# Designing a minibinder against ribosomal protein bS20

The site on small ribosomal subunit protein bS20, from a Planctomycetota bacterium, posed a problem of mixed chemistry. Its helices set lysines and arginines among polar, acidic and hydrophobic side chains, so a binder had to cover surface while compensating the polar groups it took out of water.

Target sequence: MANSLQAKKRIRQNEKSRLRNKGAKSEIKTLTKKFHSMVESQDKAGAESAFQELSSCLDKAAKNNLYHRNNIARQKSTIAGLLAGLNG

Starting 65-residue minibinder: SEEEEREERIMELIMQLEMVKEEEKLLLEFLARNPKIAKNPRVQKIMKMYRKEIMEIKEELEELQ

Modelled complex:
Amino acid sequence: MANSLQAKKRIRQNEKSRLRNKGAKSEIKTLTKKFHSMVESQDKAGAESAFQELSSCLDKAAKNNLYHRNNIARQKSTIAGLLAGLNG
Amino acid sequence: SEEEEREERIMELIMQLEMVKEEEKLLLEFLARNPKIAKNPRVQKIMKMYRKEIMEIKEELEELQ
Repeated sequence: MANSLQAKKRIRQNEKSRLRNKGAKSEIKTLTKKFHSMVESQDKAGAESAFQELSSCLDKAAKNNLYHRNNIARQKSTIAGLLAGLNG
Repeated sequence: SEEEEREERIMELIMQLEMVKEEEKLLLEFLARNPKIAKNPRVQKIMKMYRKEIMEIKEELEELQ
């Protein structure tokens, strides 16, 4: 039971971070599905627009320490690779 | 304390693992619908990187737990 007040404070701070992460995670998932749909239909202009939206969302998540930087770099590399396949 | 730092690291890794696995799931669902894209060597390399990162997170969790 010692230090239970410090543990409770950390739990509250972790819950705040979890709630922010949940919102950002949902937005990233939605934008990723949008991007995949545009690539699948070979809509280059739509895929480029969705890429920019998703990239901005990922940058915001990185600034808020919601994602590790390596995770963000990997996600960006993935979507850039898929987009490059469309542009030939 | 060391125990509190370990618990915080475990929670971070669990959260990162959930996010990476969800990301991989979405990619795999897309690639299942697009087998020509899945055969691209660049895409195959990306798939291997996802599996490697997931493995590394699980290994660190195992060490901490």

Structures and binding changes alike came from a model's prediction of each variant's interface, not from measurement. Each round began from the best design so far, called the working design. Mutated residues are always the binder's, and the partners they touched are the target's.

## The first helix and the target's Arg74 and Gln75

Round 1 put glutamine in place of Glu18, phenylalanine in place of Glu23 and tyrosine in place of Phe30. Glu18 had grazed Lys25, Glu23 had met Arg74 and Gln75, and Phe30 had covered His36, Val39, Glu40 and Leu82. Predicted affinity was much lower. The binder shifted, Phe23 traded the Arg74 salt bridge for Ile28, Thr32 and Leu58, and Tyr30 lost Val39 and Leu82. Either ring may have disturbed the fit.

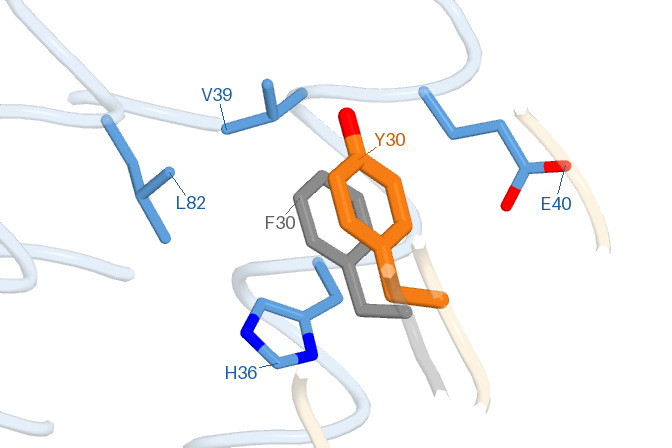
Tyrosine (orange) in place of Phe30 (gray), with target His36, Val39, Glu40 and Leu82 (blue). In every panel, a dashed line is a polar contact in that particular model; a bond that most other predictions lack is treated as absent in the text.

Round 2 tested aspartate in place of Glu23, shortening the acid paired with Arg74. Computed binding went up, and this became the working design. Asp23 kept the salt bridge and added hydrogen bonds to Asn71 and Gln75, suggesting that a shorter side chain fitted this polar cluster better.

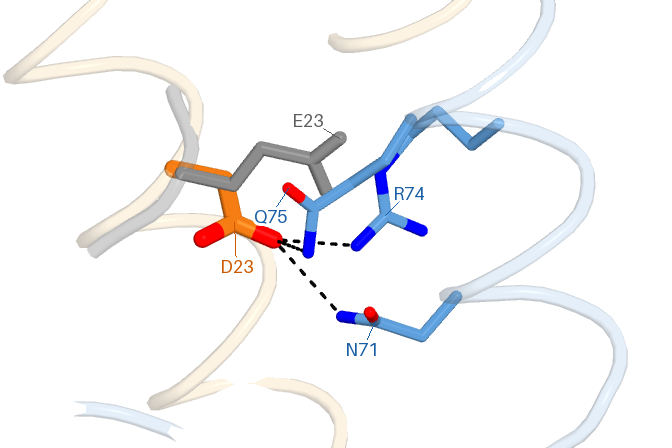
Aspartate in place of Glu23, with target Asn71, Arg74 and Gln75.

In round 3, leucine went in place of Asp23, the partner of Asn71, Arg74 and Gln75. The variant was a poorer predicted binder. Leu23 rested against Tyr67 in a shifted pose. Leucine resembles aspartate in shape but cannot hydrogen-bond through its side chain, which probably mattered here.

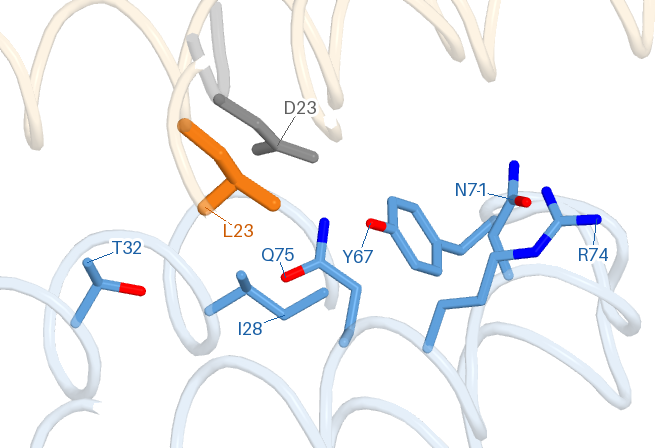
Leucine in place of Asp23, with target Tyr67, Asn71, Arg74 and Gln75.

Round 4 combined aspartate in place of Glu4, leucine in place of Met19 and phenylalanine in place of Tyr50. Glu4 had lacked a steady partner, Met19 had touched Tyr67, and Tyr50 had lain against Arg74 while hydrogen-bonding to Thr78. Computed binding went down. Asp4 reached Arg10 and Leu19 added Lys25, but Phe50 lacked the hydroxyl that had bonded to Thr78, one plausible cost.

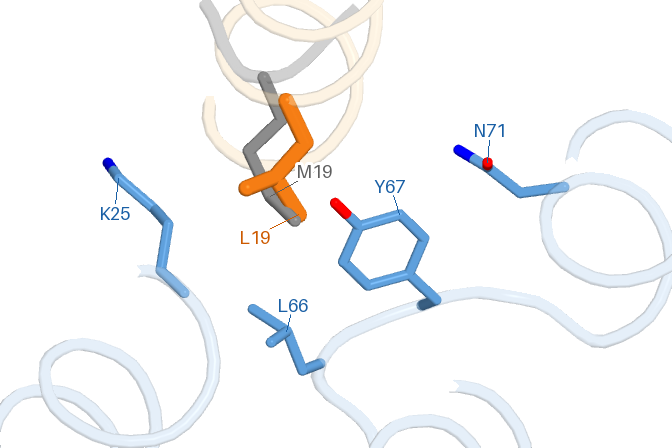
Leucine in place of Met19, with target Lys25, Leu66, Tyr67 and Asn71.

## Around the target's Thr78 and His68

Round 5 put glycine in place of Glu12, aspartate in place of Glu22, and lysine in place of both Ile37 and Ile46. Glu12 had brushed His68, Glu22 had paired with Lys25, Ile37 had skimmed Val39 and Leu82, and Ile46 had covered Thr78 and Gly81. Predicted affinity was far lower, and the binder could not be placed reliably. Charges at hydrophobic positions or a helix-loosening glycine could have been responsible.

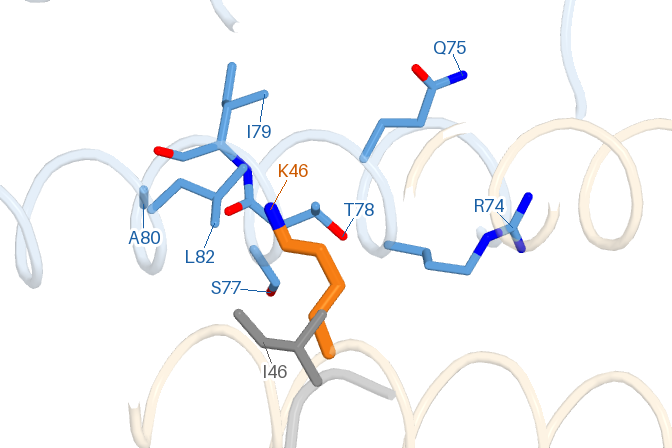
Lysine in place of Ile46, laid onto the earlier pose, with target Ser77, Thr78 and Leu82.

Round 6 brought alanine in place of Val20, glutamine in place of Asn40 and histidine in place of Tyr50. Val20 and Tyr50 had leaned on Arg74, Tyr50 had bonded to Thr78, and Asn40 had grazed Gly85. This variant was predicted to bind more tightly, and all three mutations were carried forward. His50 kept the Thr78 bond, Ala20 lightly touched Asn71, and Gln40 stayed near Gly85. Smaller side chains may have eased the fit near Arg74, though no mutation was isolated.

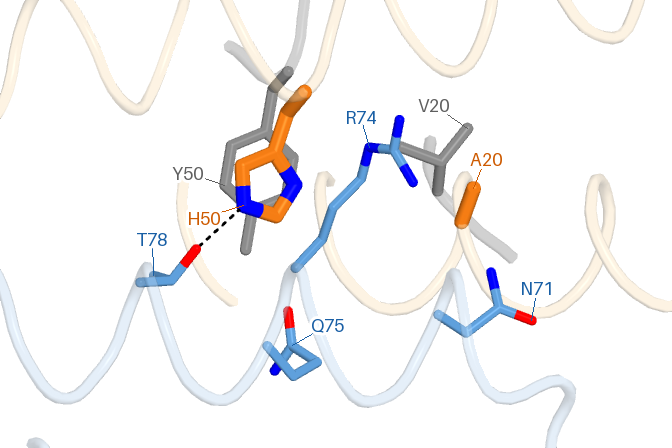
Histidine in place of Tyr50 and alanine in place of Val20, with target Asn71, Arg74 and Thr78.

Round 7 tried glutamate in place of Met11, asparagine in place of Gln40 and tyrosine in place of His50. Met11 had contacted Ile11 and Asn14, Gln40 had brushed Gly85, and His50 had bonded to Thr78. The result was expected to be a weaker binder. Tyr50 kept that bond and added packing, while Glu11 and Asn40 had no steady partners. These mixed changes left the cause unclear.

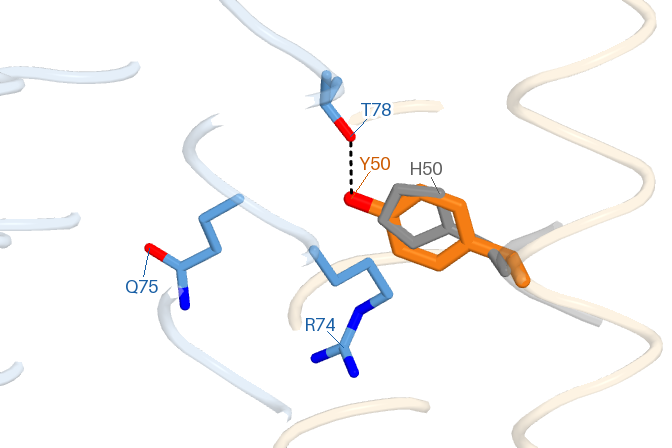
Tyrosine in place of His50, with target Arg74, Gln75 and Thr78.

Round 8 introduced methionine in place of Glu4, proline in place of Met15, tyrosine in place of Gln16 and aspartate in place of Glu53. Glu4 had paired with Arg10 and Glu53 with Arg74, Met15 had grazed Asn21, and both Gln16 and Glu53 had hydrogen-bonded to Asn71. Computed binding fell. Tyr16 spread over Leu66, Tyr67 and His68, and Asp53 held Arg74, but the Arg10 pairing and those Asn71 bonds vanished. Proline may also have strained the helix.

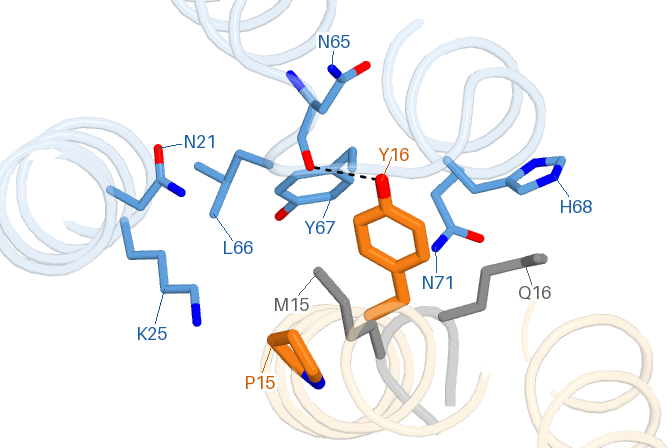
Tyrosine in place of Gln16 and proline in place of Met15, with target Asn21, Tyr67, His68 and Asn71.

## Along the target helix from Lys25 to Glu40

Round 9 put alanine in place of Glu22, phenylalanine in place of Asp23 and glycine in place of Phe30. Glu22 had engaged Lys25 and Lys29, Asp23 had touched Gln75, and Phe30 had covered the patch around His36. This was a far poorer predicted binder, with no trustworthy pose. Stripping the ring from one patch while crowding another was a likely cause.

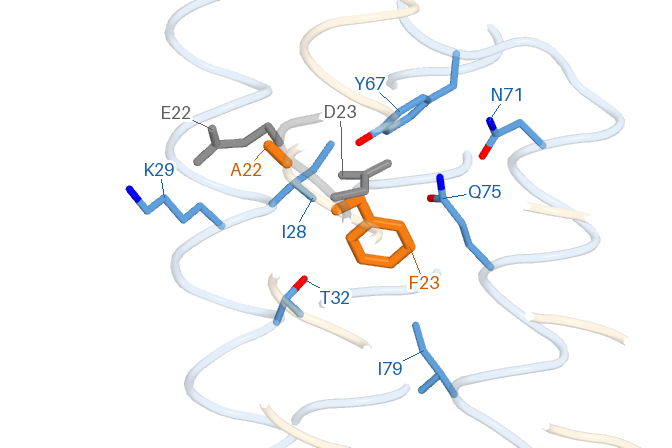
Phenylalanine in place of Asp23 and alanine in place of Glu22, with target Lys29, Asn71 and Gln75.

Round 10 used arginine in place of Met11, aspartate in place of Glu18 and isoleucine in place of Leu26. Met11 had touched Ile11 and Asn14, Glu18 had paired with Arg18 and Lys25, and Leu26 had spanned Lys29, Thr32 and Lys33. Predicted affinity was about the same, and the working design stood. Arg11 and Asp18 made no steady contacts and Ile26 kept only Lys29, so the lost contacts were perhaps dispensable, or offset by binder Met49 reaching target Ser77.

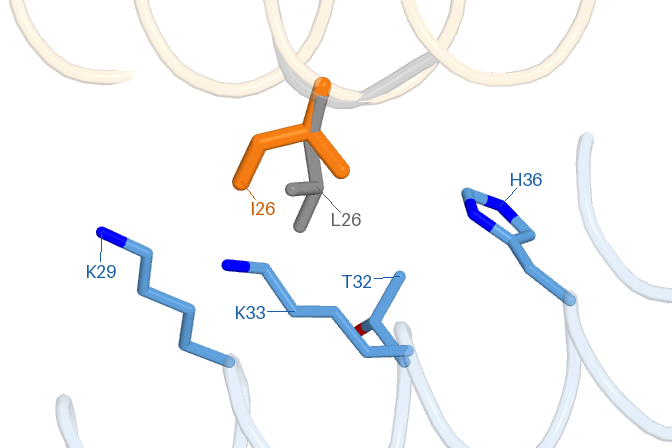
Isoleucine in place of Leu26, with target Lys29, Thr32, Lys33 and His36.

Round 11 set serine in place of Glu18, lysine in place of Ala20 and glutamate in place of Asp23. Glu18 had bridged to Arg18 and Lys25, Ala20 had skimmed Asn71, and Asp23 had rested on Gln75. The variant was predicted to bind more weakly. Ser18 bonded to Lys25 and Glu23 retained Gln75, but binder His50 lost its Thr78 bond. Longer side chains may have crowded this region, with Lys20 also bringing like charge near Arg74.

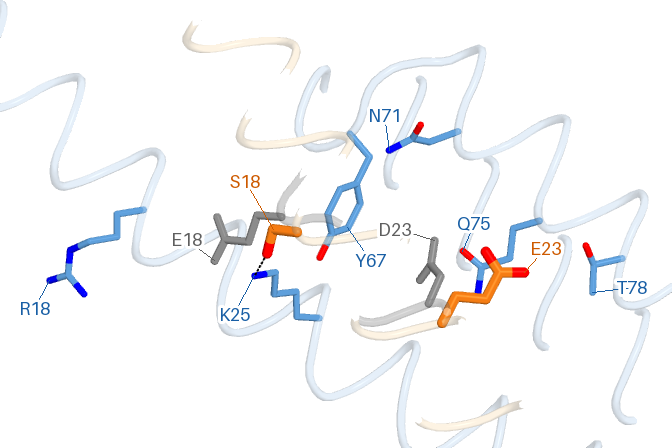
Glutamate in place of Asp23 and serine in place of Glu18, with target Arg18, Lys25 and Gln75.

Round 12 combined serine in place of Glu12, alanine in place of Met19, methionine in place of Leu26 and lysine in place of Glu59. Glu12 had bonded to His68, Met19 had touched Tyr67 and Asn71, Leu26 had spanned Lys29, Thr32 and Lys33, and Glu59 had lacked a steady partner. Predicted affinity was higher, and all four entered the working design. Ala19 and Met26 kept their predecessors' partners, Ser12 only brushed His68, and binder Arg42 gained target Gly85. The contacts did not clearly explain the gain.

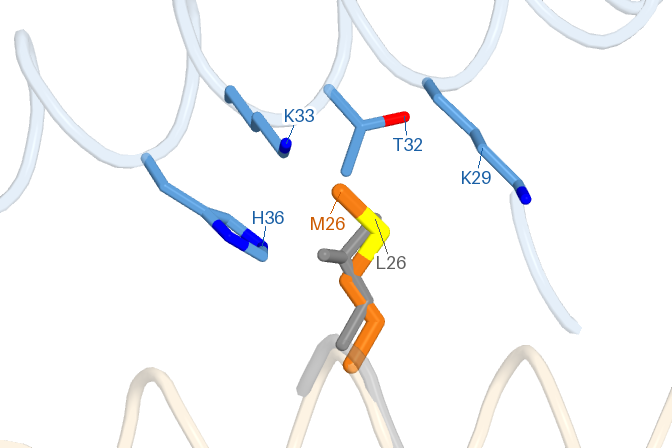
Methionine in place of Leu26, with target Lys29, Thr32, Lys33 and His36.

Round 13 tested glutamate in place of Gln16, threonine in place of Met26 and leucine in place of Phe30. Gln16 had engaged His68 and Asn71, while the other two had covered the target helix from Lys29 to Glu40. Computed binding dropped. Glu16 bonded to His68 but lost Asn71, Thr26 scarcely reached Thr32 and His36, and Leu30 lost Val39. Thinner packing probably contributed.

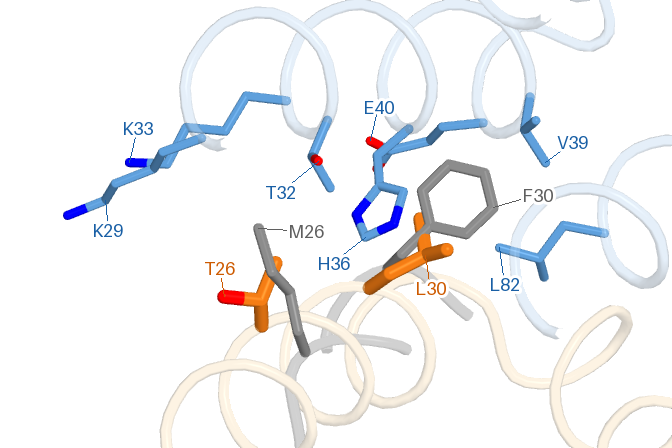
Leucine in place of Phe30 and threonine in place of Met26, with target Thr32, His36, Val39 and Leu82.

## The polar centre and its flanks

In round 14, asparagine went in place of Asp23, which had rested on Gln75. Computed binding was essentially unchanged, and aspartate stayed. Asn23 touched Asn71 and Gln75 only lightly. In this background, being short and polar apparently mattered more than being charged.

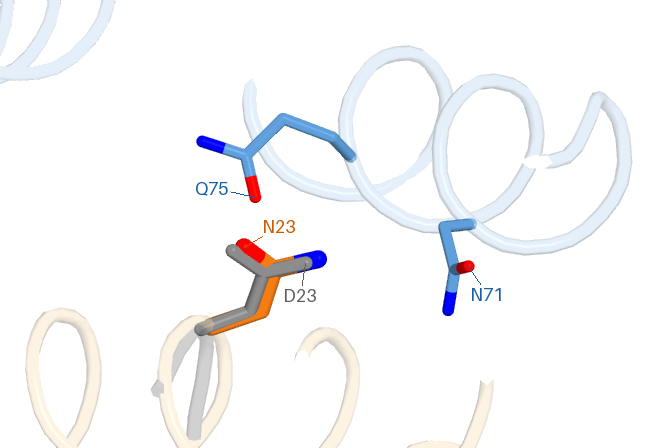
Asparagine in place of Asp23, with target Asn71 and Gln75.

Round 15 put arginine in place of Ala19, phenylalanine in place of Met26 and lysine in place of Val43. Ala19 had contacted Tyr67 and Asn71, Met26 had spanned Lys29, Thr32 and Lys33, and Val43 had grazed Leu82. A much weaker binder was expected, and no dependable pose emerged. Extra bulk and positive charge plausibly suited this basic target poorly.

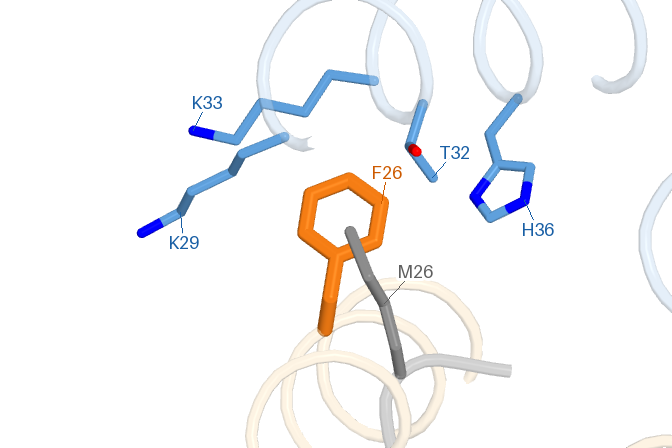
Phenylalanine in place of Met26, with target Lys29, Thr32, Lys33 and His36.

Round 16 brought glutamate in place of both Arg33 and Met49, leucine in place of Ile37 and tyrosine in place of His50. Arg33 had paired with Glu40, Ile37 had skimmed Val39 and Leu82, and Met49 and His50 had leaned on Arg74. Computed binding went down sharply. Glu49 and Tyr50 still met Arg74, but Glu33 now sat beside the target's Glu40. Turning a salt bridge into repulsion was a likely contributor.

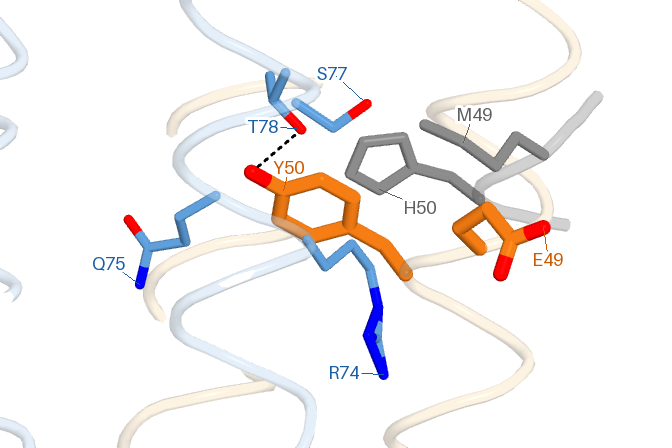
Tyrosine in place of His50 and glutamate in place of Met49, with target Arg74, Ser77 and Thr78.

Round 17 tried valine in place of both Ala20 and Ile37, methionine in place of Leu27 and aspartate in place of Glu53. Ala20 and Ile37 had made only glancing contacts, Leu27 had touched Thr78, and Glu53 had paired with Arg74. The variant was predicted to bind far more weakly. Val20 reached Tyr67, Met27 added Leu82 and Asp53 bonded to Asn71, but the binder moved and its Gln16 lost His68 and Asn71. Together, modest size changes seem to have unseated it.

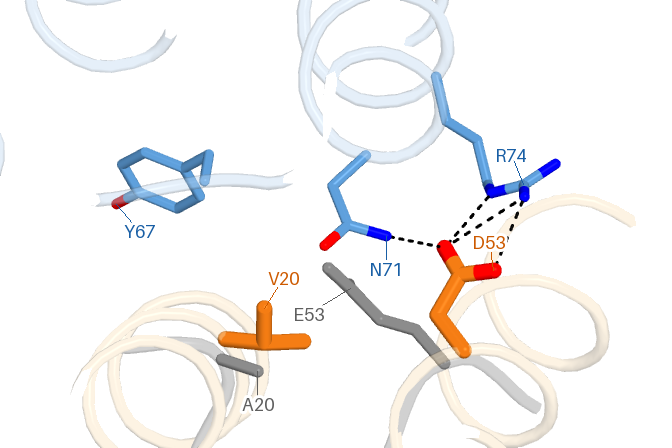
Aspartate in place of Glu53 and valine in place of Ala20, the old binder laid onto the new pose, with target Tyr67, Asn71 and Arg74.

Round 18 used phenylalanine in place of Glu24, tyrosine in place of His50 and leucine in place of Ile57. Only His50 had held steady contacts, with Arg74 and Thr78. Predicted affinity hardly moved, and the mutations were not kept. Tyr50 preserved both partners while Phe24 and Leu57 found none, suggesting that either hydrogen-bonding ring could serve.

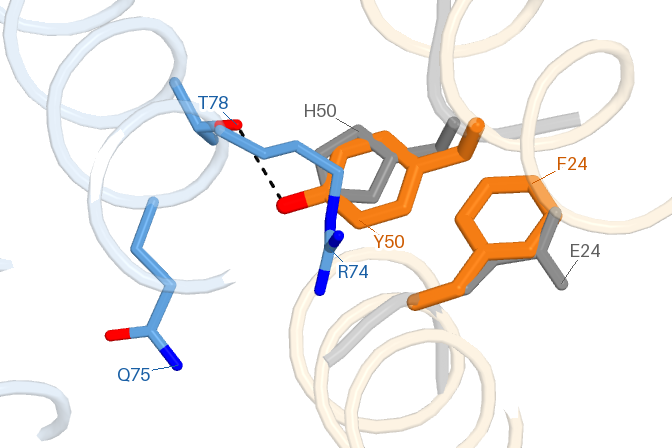
Tyrosine in place of His50 and phenylalanine in place of Glu24, with target Arg74, Gln75 and Thr78.

## The whole interface

The best design came from round 12 and also carried the mutations of rounds 2 and 6. Its predicted affinity was far higher than the starting design's, and its interface was modelled with confidence.

Final sequence: SEEEEREERIMSLIMQLEAAKEDEKMLLEFLARNPKIAKQPRVQKIMKMHRKEIMEIKKELEELQ

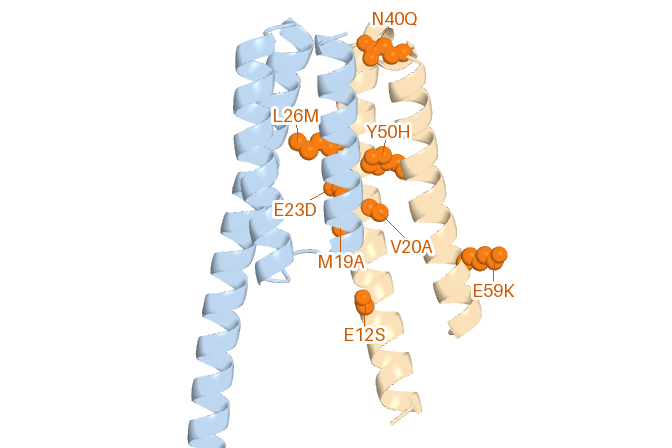
The final complex, with the target pale blue, the binder pale orange and side chains that differ from the start as orange spheres.

On the binder's first helix, the predictions favored a short polar residue at 23, aspartate or asparagine, facing target Gln75. The other preferences were less certain because they came from combined mutations: glutamine at 16 against His68 and Asn71, alanines at 19 and 20, methionine or a similar nonaromatic hydrophobic residue at 26, leucine at 27 on Thr78, phenylalanine at 30 over Val39 and Leu82, and arginine at 33 opposite Glu40.

On its third helix, they favored isoleucine at 46 over target Thr78 and Gly81, histidine or tyrosine at 50 bonding to Thr78, and glutamate at 53 pairing with Arg74. They argued against long or hydrophobic side chains at 23, an acid at 33, lysine at hydrophobic positions 37, 43 and 46, and glycine or proline within the first helix.